Editing a minibinder against a BLUF domain protein

The target is a BLUF domain-containing protein from Croceicoccus pelagius.

Target sequence: MLAMSQLCTLLYVSKSLITQPESINELLTVSRDINIQKEITGVLVLNSGRFLQVLEGHPDNVQLIYSRIVKDPRHEEVRLLLNSPISGRRFGRWSMAFLNPEEVPPILGATSFDELRLKADKTAGELLSLIQSMVTSDAASG

Starting binder: MLTKSERRGALRLAMSMLFLQFEEFVKKNNLSSEELEKELEATYQKFLFNLENAEIPSDDDDYNEPPTEEELKKFEKFYDEMLEIVEKYKQ

Computed backbone of the complex, before any changes:
Amino acid sequence: MLAMSQLCTLLYVSKSLITQPESINELLTVSRDINIQKEITGVLVLNSGRFLQVLEGHPDNVQLIYSRIVKDPRHEEVRLLLNSPISGRRFGRWSMAFLNPEEVPPILGATSFDELRLKADKTAGELLSLIQSMVTSDAASG
Amino acid sequence: MLTKSERRGALRLAMSMLFLQFEEFVKKNNLSSEELEKELEATYQKFLFNLENAEIPSDDDDYNEPPTEEELKKFEKFYDEMLEIVEKYKQ
Repeated sequence: MLAMSQLCTLLYVSKSLITQPESINELLTVSRDINIQKEITGVLVLNSGRFLQVLEGHPDNVQLIYSRIVKDPRHEEVRLLLNSPISGRRFGRWSMAFLNPEEVPPILGATSFDELRLKADKTAGELLSLIQSMVTSDAASG
Repeated sequence: MLTKSERRGALRLAMSMLFLQFEEFVKKNNLSSEELEKELEATYQKFLFNLENAEIPSDDDDYNEPPTEEELKKFEKFYDEMLEIVEKYKQ
């Protein structure tokens, strides 16, 4: 028996209702404090009006935090995408890294299927490069 | 820069962001249907499952490795499968 039940990862997406940038900073401050207390690590992404968040930690604590997240009025339409055991943290350096990738060209800028096909390799490379830069640009590791 | 474990997490995040962008494209172009959305999500979940069940290196001492050609090919395959699904419904 491995220690897989000691850690899990949870990934969800939601529609953000935040309209003011300072509300993001308040959310991050509170989330980082709670995550430190509960030994939760992860990443919060805000892109195109949606939150995408990874939580890593002990299953009971992750579930507790997720149940609070589902009821949080700053978003709606919360969808669980993944909830599974992991053998080790993937974002263990951060109580909550934050990514707001304004520089990633969204597929939403594509206006035709030909443009989507043309952008395939470039989009993949740009998303991977953005996430790789996360380590060097995130001073809020906790 | 990223450890191998962090890189697997990054690939999962990138696939998730791309999935969401495909959903936005579909909605913005009035292609949404229950069948299309179910097919897109099923494909996304398949690729997430494959990433979560791939062997993770036993230690993370190989920092700063760029994505391998094999990792890039897997991401490109995900993109192509999503595009093929959306193309089936563009009529």

All structures and binding outcomes here are computed predictions, not laboratory measurements.

The first mutant is E6P+A14S+E24M+E76N. In the binder's first helix, E6 and E24 form salt bridges with target R93 and R50, and A14 grazes target L127. E76, in the third helix, sits near the like-charged target D121. The set likely disfavors complex formation, and strongly. No convincing bound structure emerges. Lost salt bridges and a helix-breaking proline are plausible causes, though neither is tested alone.

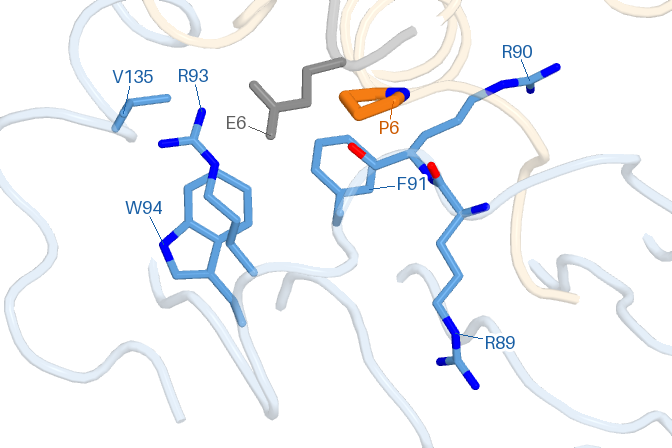
E6P overlaid on the earlier pose near target R93 and W94, with the old side chain gray, the new one orange and target residues blue. The close-ups each come from a single predicted structure, whose polar contacts are dashed; only those that persist from model to model count as bonds in the text.

S5E changes a first-helix serine that hydrogen bonds to the backbone of target R89. The model says it strengthens the interface, and it becomes the incumbent. The glutamate forms a salt bridge with target R90, suggesting that this arginine-rich loop welcomes a negative charge.

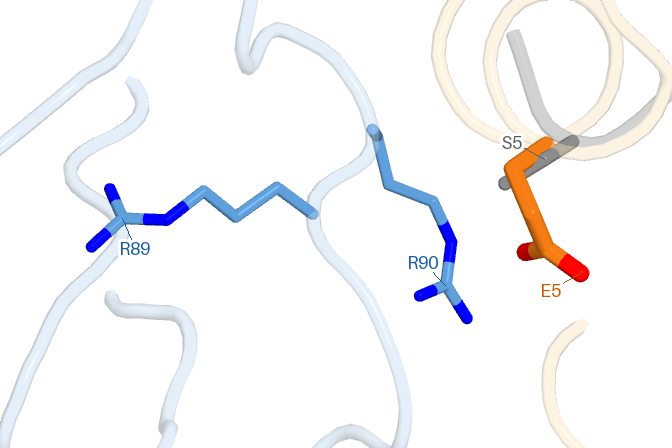
S5E beside target R89 and R90.

In M17T+E71Y+F75K, the first helix gives up a methionine lying against target V45 and L127. The third gives up a hydrogen bond to target Q132 and a ring resting on target A124 and L127. Predicted affinity falls sharply, and the model cannot place the binder reliably. Polar side chains at 17 and 75 probably suit this greasy surface poorly.

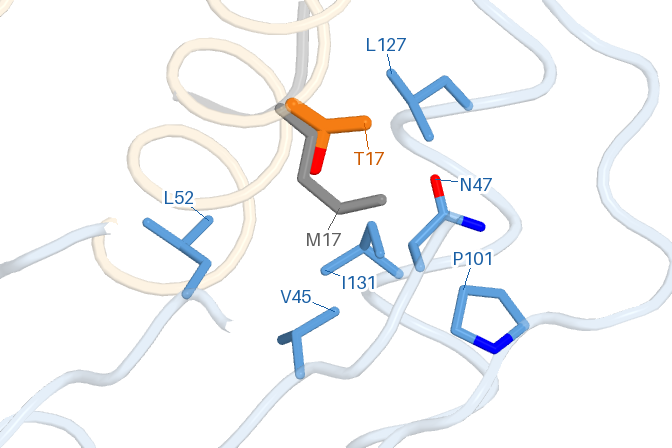
M17T overlaid on the earlier pose near target V45, L52 and L127.

L13Y+A14F+Y44M+E71H alters L13, nestled among target V45, L52 and I131, and A14, against target L127. Second-helix Y44 touches target L81, and E71 bonds to target Q132. Complex formation is likely much less favorable, with no dependable pose. Two added rings may overcrowd the first helix's buried face.

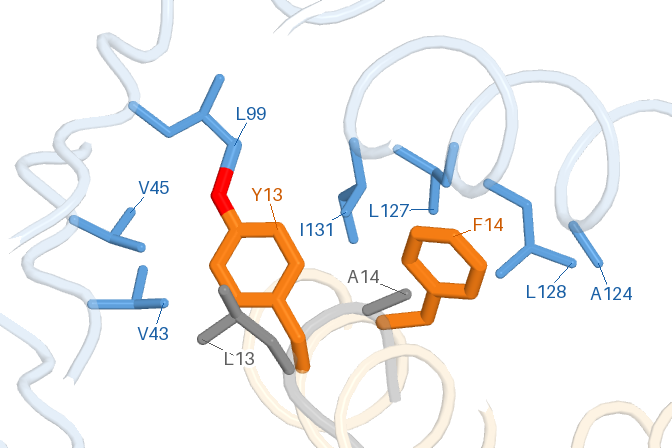
L13Y and A14F among target V45, L127 and I131.

R8I+G9K+F75Y replaces two first-helix residues near target R90, along with the ring on target A124 and L127. The model says the interface weakens greatly, and it settles on no binding mode. Removing R8 should ease charge repulsion, but lysine at 9 would restore it while adding bulk. The hydroxyl at 75 may also be unwelcome.

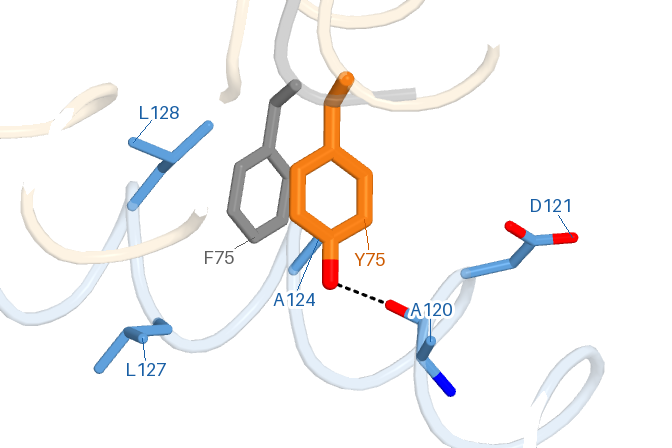
F75Y near target A124 and L127.

L2A+R12Q+L72Q+L83F spans the binder. N-terminal L2 touches target Q132, V135 and T136, and R12 leans on target L82 near R90. In the third helix, L72 skims target L128, while L83 meets target L116 and R117. Predicted affinity improves, and all four edits carry forward. Q12 hydrogen bonds to target R90, F83 adds contact with target F113, and A2 and Q72 contribute little contact. Trading repulsion for a hydrogen bond is an appealing explanation, but the credit cannot be divided.

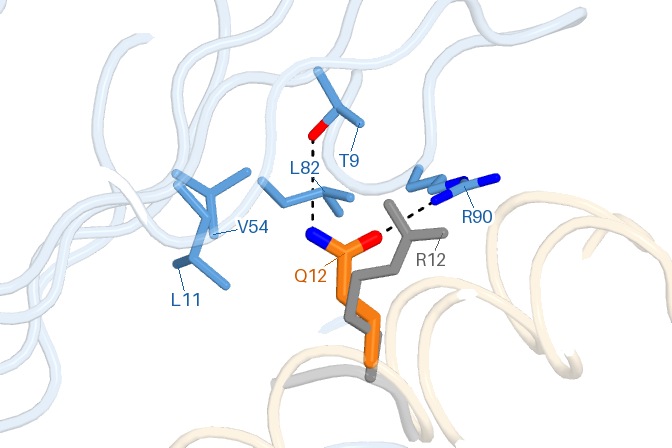
R12Q near target L82 and R90.

P67V edits a loop proline touching target L128, S129 and Q132. It likely leaves complex formation about unchanged, so the incumbent stays. Valine still meets target L128 and S129, and either compact side chain seems adequate.

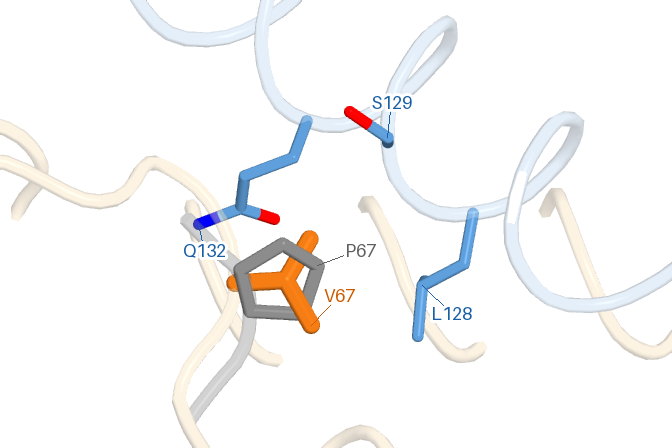
P67V beside target L128, S129 and Q132.

R8E+F19D+L20Y lies entirely in the first helix. R8 presses against target R90, F19 brushes target R79 and L81, and L20 sits on target V13 and L52. The model says the interface is far weaker and offers no trustworthy pose. Any benefit from reversing the charge at 8 may be swamped by a poor helix former at 19 and extra bulk at 20.

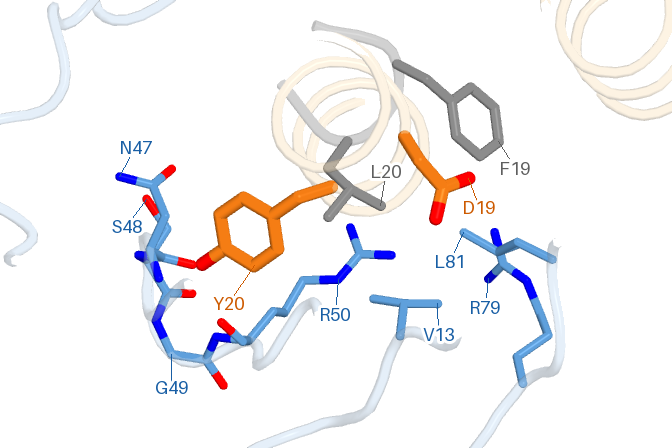
L20Y and F19D overlaid on the earlier pose near target V13, R50, R79 and L81.

Q21T+E23L+E41D+E71K changes a set of polar contacts. Q21 bonds to the backbone of target I107 and L108, and E23 pairs with target R50 and R79. Second-helix E41 also pairs with that R79, and E71 bonds to target Q132. Predicted affinity drops. D41 keeps its salt bridge, but T21 loses the backbone bonds, L23 finds no lasting partner and K71 hardly reaches the target. These lost polar links probably account for the decline.

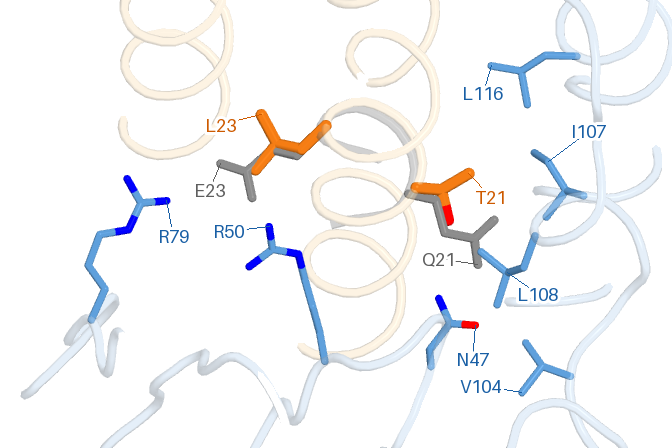
Q21T and E23L near target R50, R79, I107 and L108.

S16I replaces a first-helix serine that faces target L52. It likely disfavors complex formation. Isoleucine adds contact with target L11, yet binder Q21 and Q45 lose hydrogen bonds to the target backbone, and binder L18 leaves target I107. The branched side chain may wedge the partners apart.

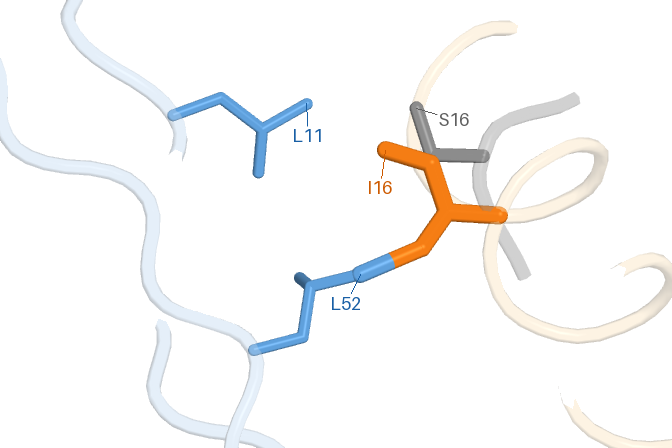
S16I against target L11 and L52.

E5Q+Q45N+Y63L+F83K removes E5's salt bridge to target R90 and shortens second-helix Q45, which bonds to the backbone of target L81. Loop residue Y63 only grazes target T136, while F83 covers target F113, L116 and R117. The model says the interface holds about steady, and the incumbent stays. The pose shifts, Q5 hydrogen bonds to target R90, N45 and L63 make little or no contact, and K83 retains only target F113. New contacts along the first helix may compensate.

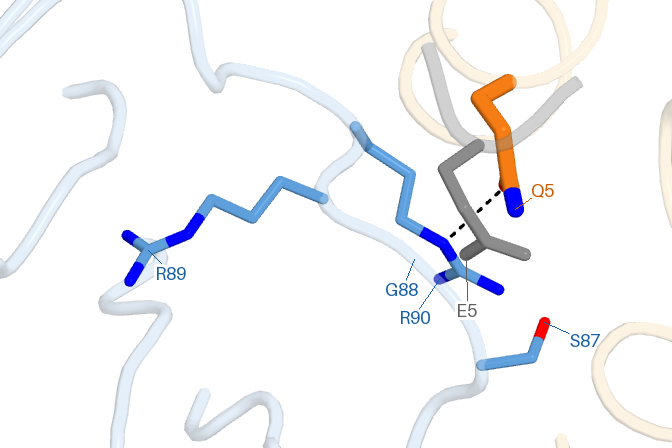
E5Q near target G88 and R90.

In Y44S+N64P+V86I, the old tyrosine touches target L81, loop residue N64 skims target T136, and third-helix V86 meets target F113. Predicted affinity rises, making this the incumbent. S44 and P64 have no persistent target contact, while I86 stays on target F113. Binder L13, S16 and M17 gain contacts with target V45, L11 and L52, respectively. The first helix may sit better, though no single edit can claim the gain.

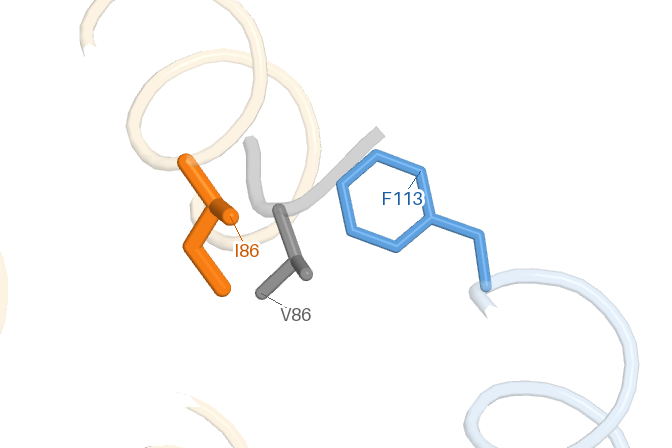
V86I beside target F113.

L13Y on its own enlarges the leucine lying among target V43, V45, L52 and I131. It likely makes complex formation less favorable. Tyrosine reaches target L99 and L127 but loses V43. Its rigid ring and hydroxyl probably fit this hydrophobic site less well, which agrees with the earlier mutant containing it.

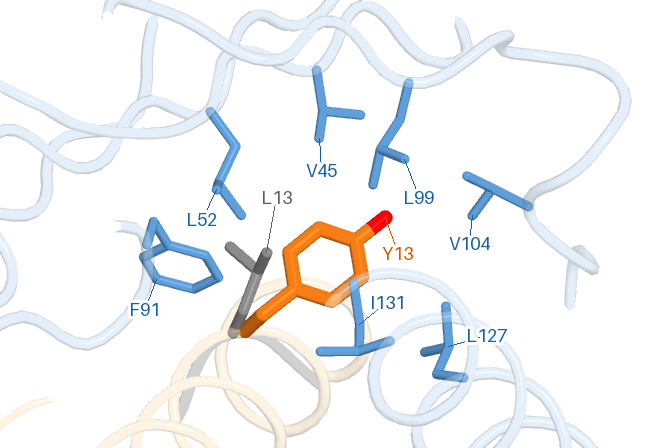
L13Y among target V45, L52, L99, L127 and I131.

E23F+E24L+F25L+F83M swaps out E23's salt bridges to target R50 and R79, E24's contact with target I107, and two rings resting on target F113 and L116. The model says the interface weakens severely. F23 lies against the arginines without balancing their charge, and L24 has only glancing contacts. L25 holds roughly the same patch, while M83 keeps just target F113. The missing salt bridges are a reasonable suspect.

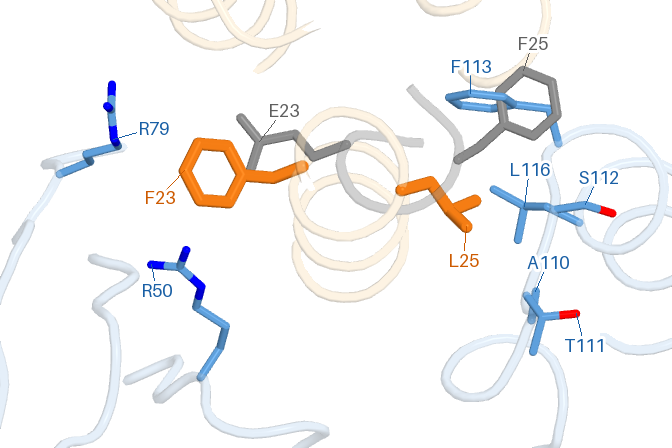
F25L and E23F near target R50, R79, F113 and L116.

M17I+L18Y+E52I changes M17, on target V45, L52, V104 and L127, and L18, on target A120, T123 and A124. Second-helix E52 forms a salt bridge with target R90. Predicted affinity is about the same, and the edits are not kept. I17 loses target L52 and I52 loses the salt bridge, but Y18 hydrogen bonds to target T123 and nearby backbone. Gains and losses may cancel.

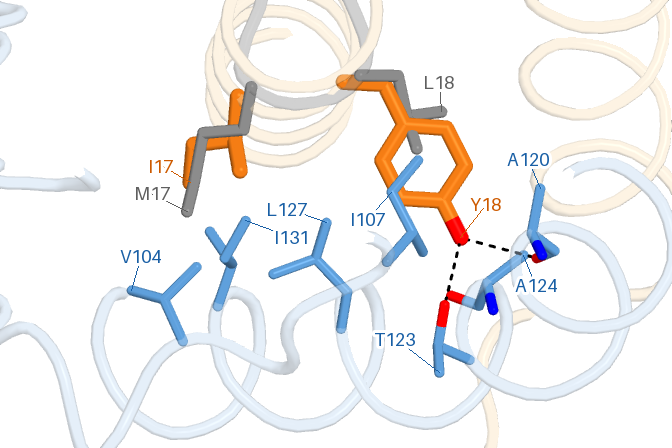
L18Y and M17I near target V104, A120, T123 and L127.

E87Y replaces a third-helix glutamate lying against target F113. It likely has little effect on complex formation, and the incumbent stands. Tyrosine touches the same residue, so a ring seems to add little here.

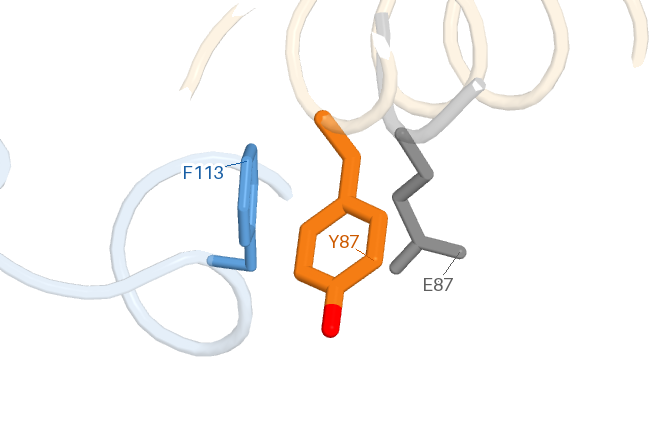
E87Y beside target F113.

A2G+E5M+Q72L+I86V alters E5, paired with target R90, and I86, on target F113. A2 and Q72 make only passing contact. The model says the interface weakens. G2 has no stable contact, L72 meets target A124, and V86 stays on target F113. M5 turns to target F91 and V135, while binder L13 and M17 both lose target V45. Without a polar link from position 5 to the arginine, the helix may slip.

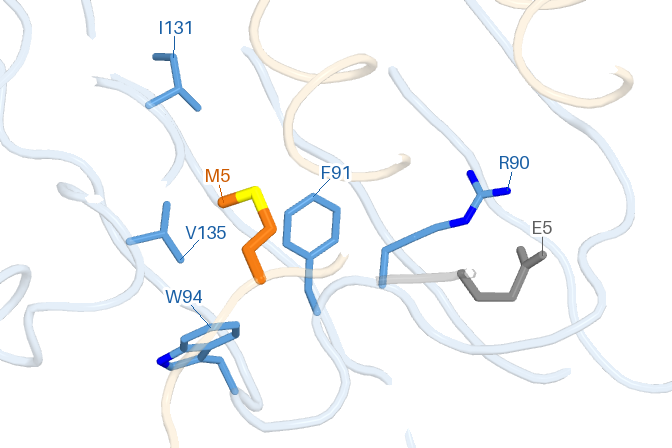
E5M near target R90, F91 and V135, with the old binder overlaid on the new pose.

Q12N+E23Q+L48M looks chemically mild. Q12 bonds to target R90, E23 pairs with target R50 and R79, and second-helix L48 touches target L81. Predicted affinity falls steeply, with no reliable bound structure. Asparagine may be too short for its bond, and glutamine cannot form E23's salt bridges.

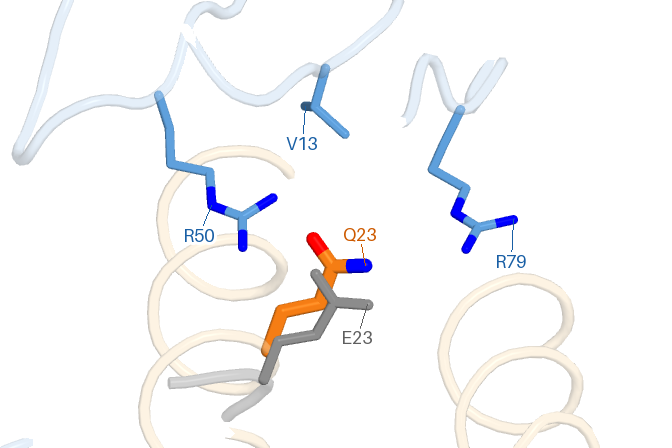
E23Q near target R50 and R79.

L18G+F25N+Q45Y+E65Y replaces L18, against target A120, T123 and A124, and F25, spread over target A110, S112, F113 and L116. Q45 bonds to the backbone of target L80, and loop residue E65 brushes target L128, S129 and Q132. The set likely disfavors complex formation by a wide margin. G18 loses its contacts and N25 keeps only target F113. Y45 moves to target L82, and Y65 bonds to target T136. Those additions apparently cannot offset the lost hydrophobic packing, and glycine may also loosen the helix.

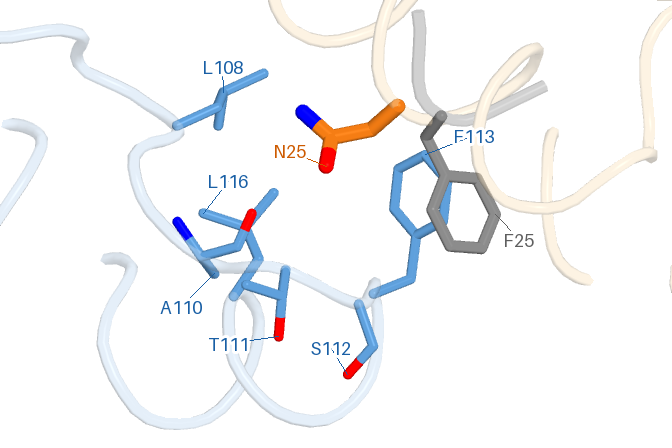
F25N near target A110, S112, F113 and L116.

The best design overall carries L2A+S5E+R12Q+Y44S+N64P+L72Q+L83F+V86I. It is predicted to bind far better than the start, and the model is confident in its interface.

Final binder: MATKEERRGALQLAMSMLFLQFEEFVKKNNLSSEELEKELEATSQKFLFNLENAEIPSDDDDYPEPPTEEEQKKFEKFYDEMFEIIEKYKQ

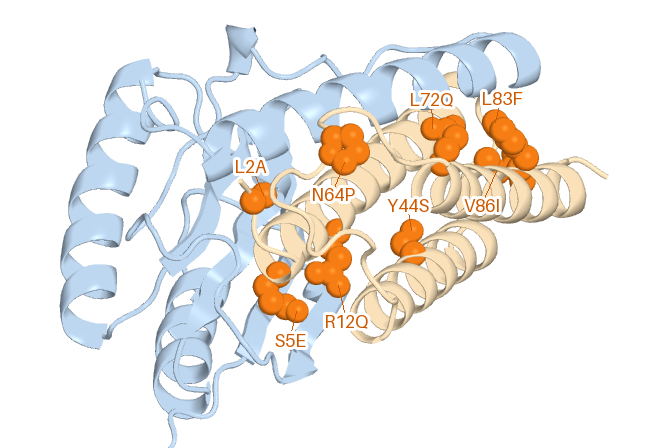
The final complex, with the target pale blue, the binder pale orange and side chains that differ from the start as orange spheres.

The predictions favor a first helix with a closely fitted hydrophobic face. Binder L13, M17 and L20 cover the target strands around V45 and L52, while A14 and L18 meet the target helix from A120 to L127. Leucine beats tyrosine at 13, and small serine beats isoleucine at 16. Position 18 seems to have room for a ring. Binder F25, F83 and I86 gather around target F113, and F75 rests on target A124. Every mutant replacing F25 or F75 fares much worse in the model, though each includes other edits.

Around that core, the predictions favor acidic or hydrogen-bonding partners for the target's arginines: binder E5 and Q12 for R90, and binder E23 and E41 for R79, with E23 also reaching R50. Only the benefit of E5 is shown alone, but every mutant lacking E23 loses predicted affinity. Positions 67 and 87 tolerate the swaps tried. The changes to avoid appear to be extra bulk at 13 and 16, loss of the charge at 23, small or polar replacements for the hydrophobic anchors, and helix-breaking residues in the first helix.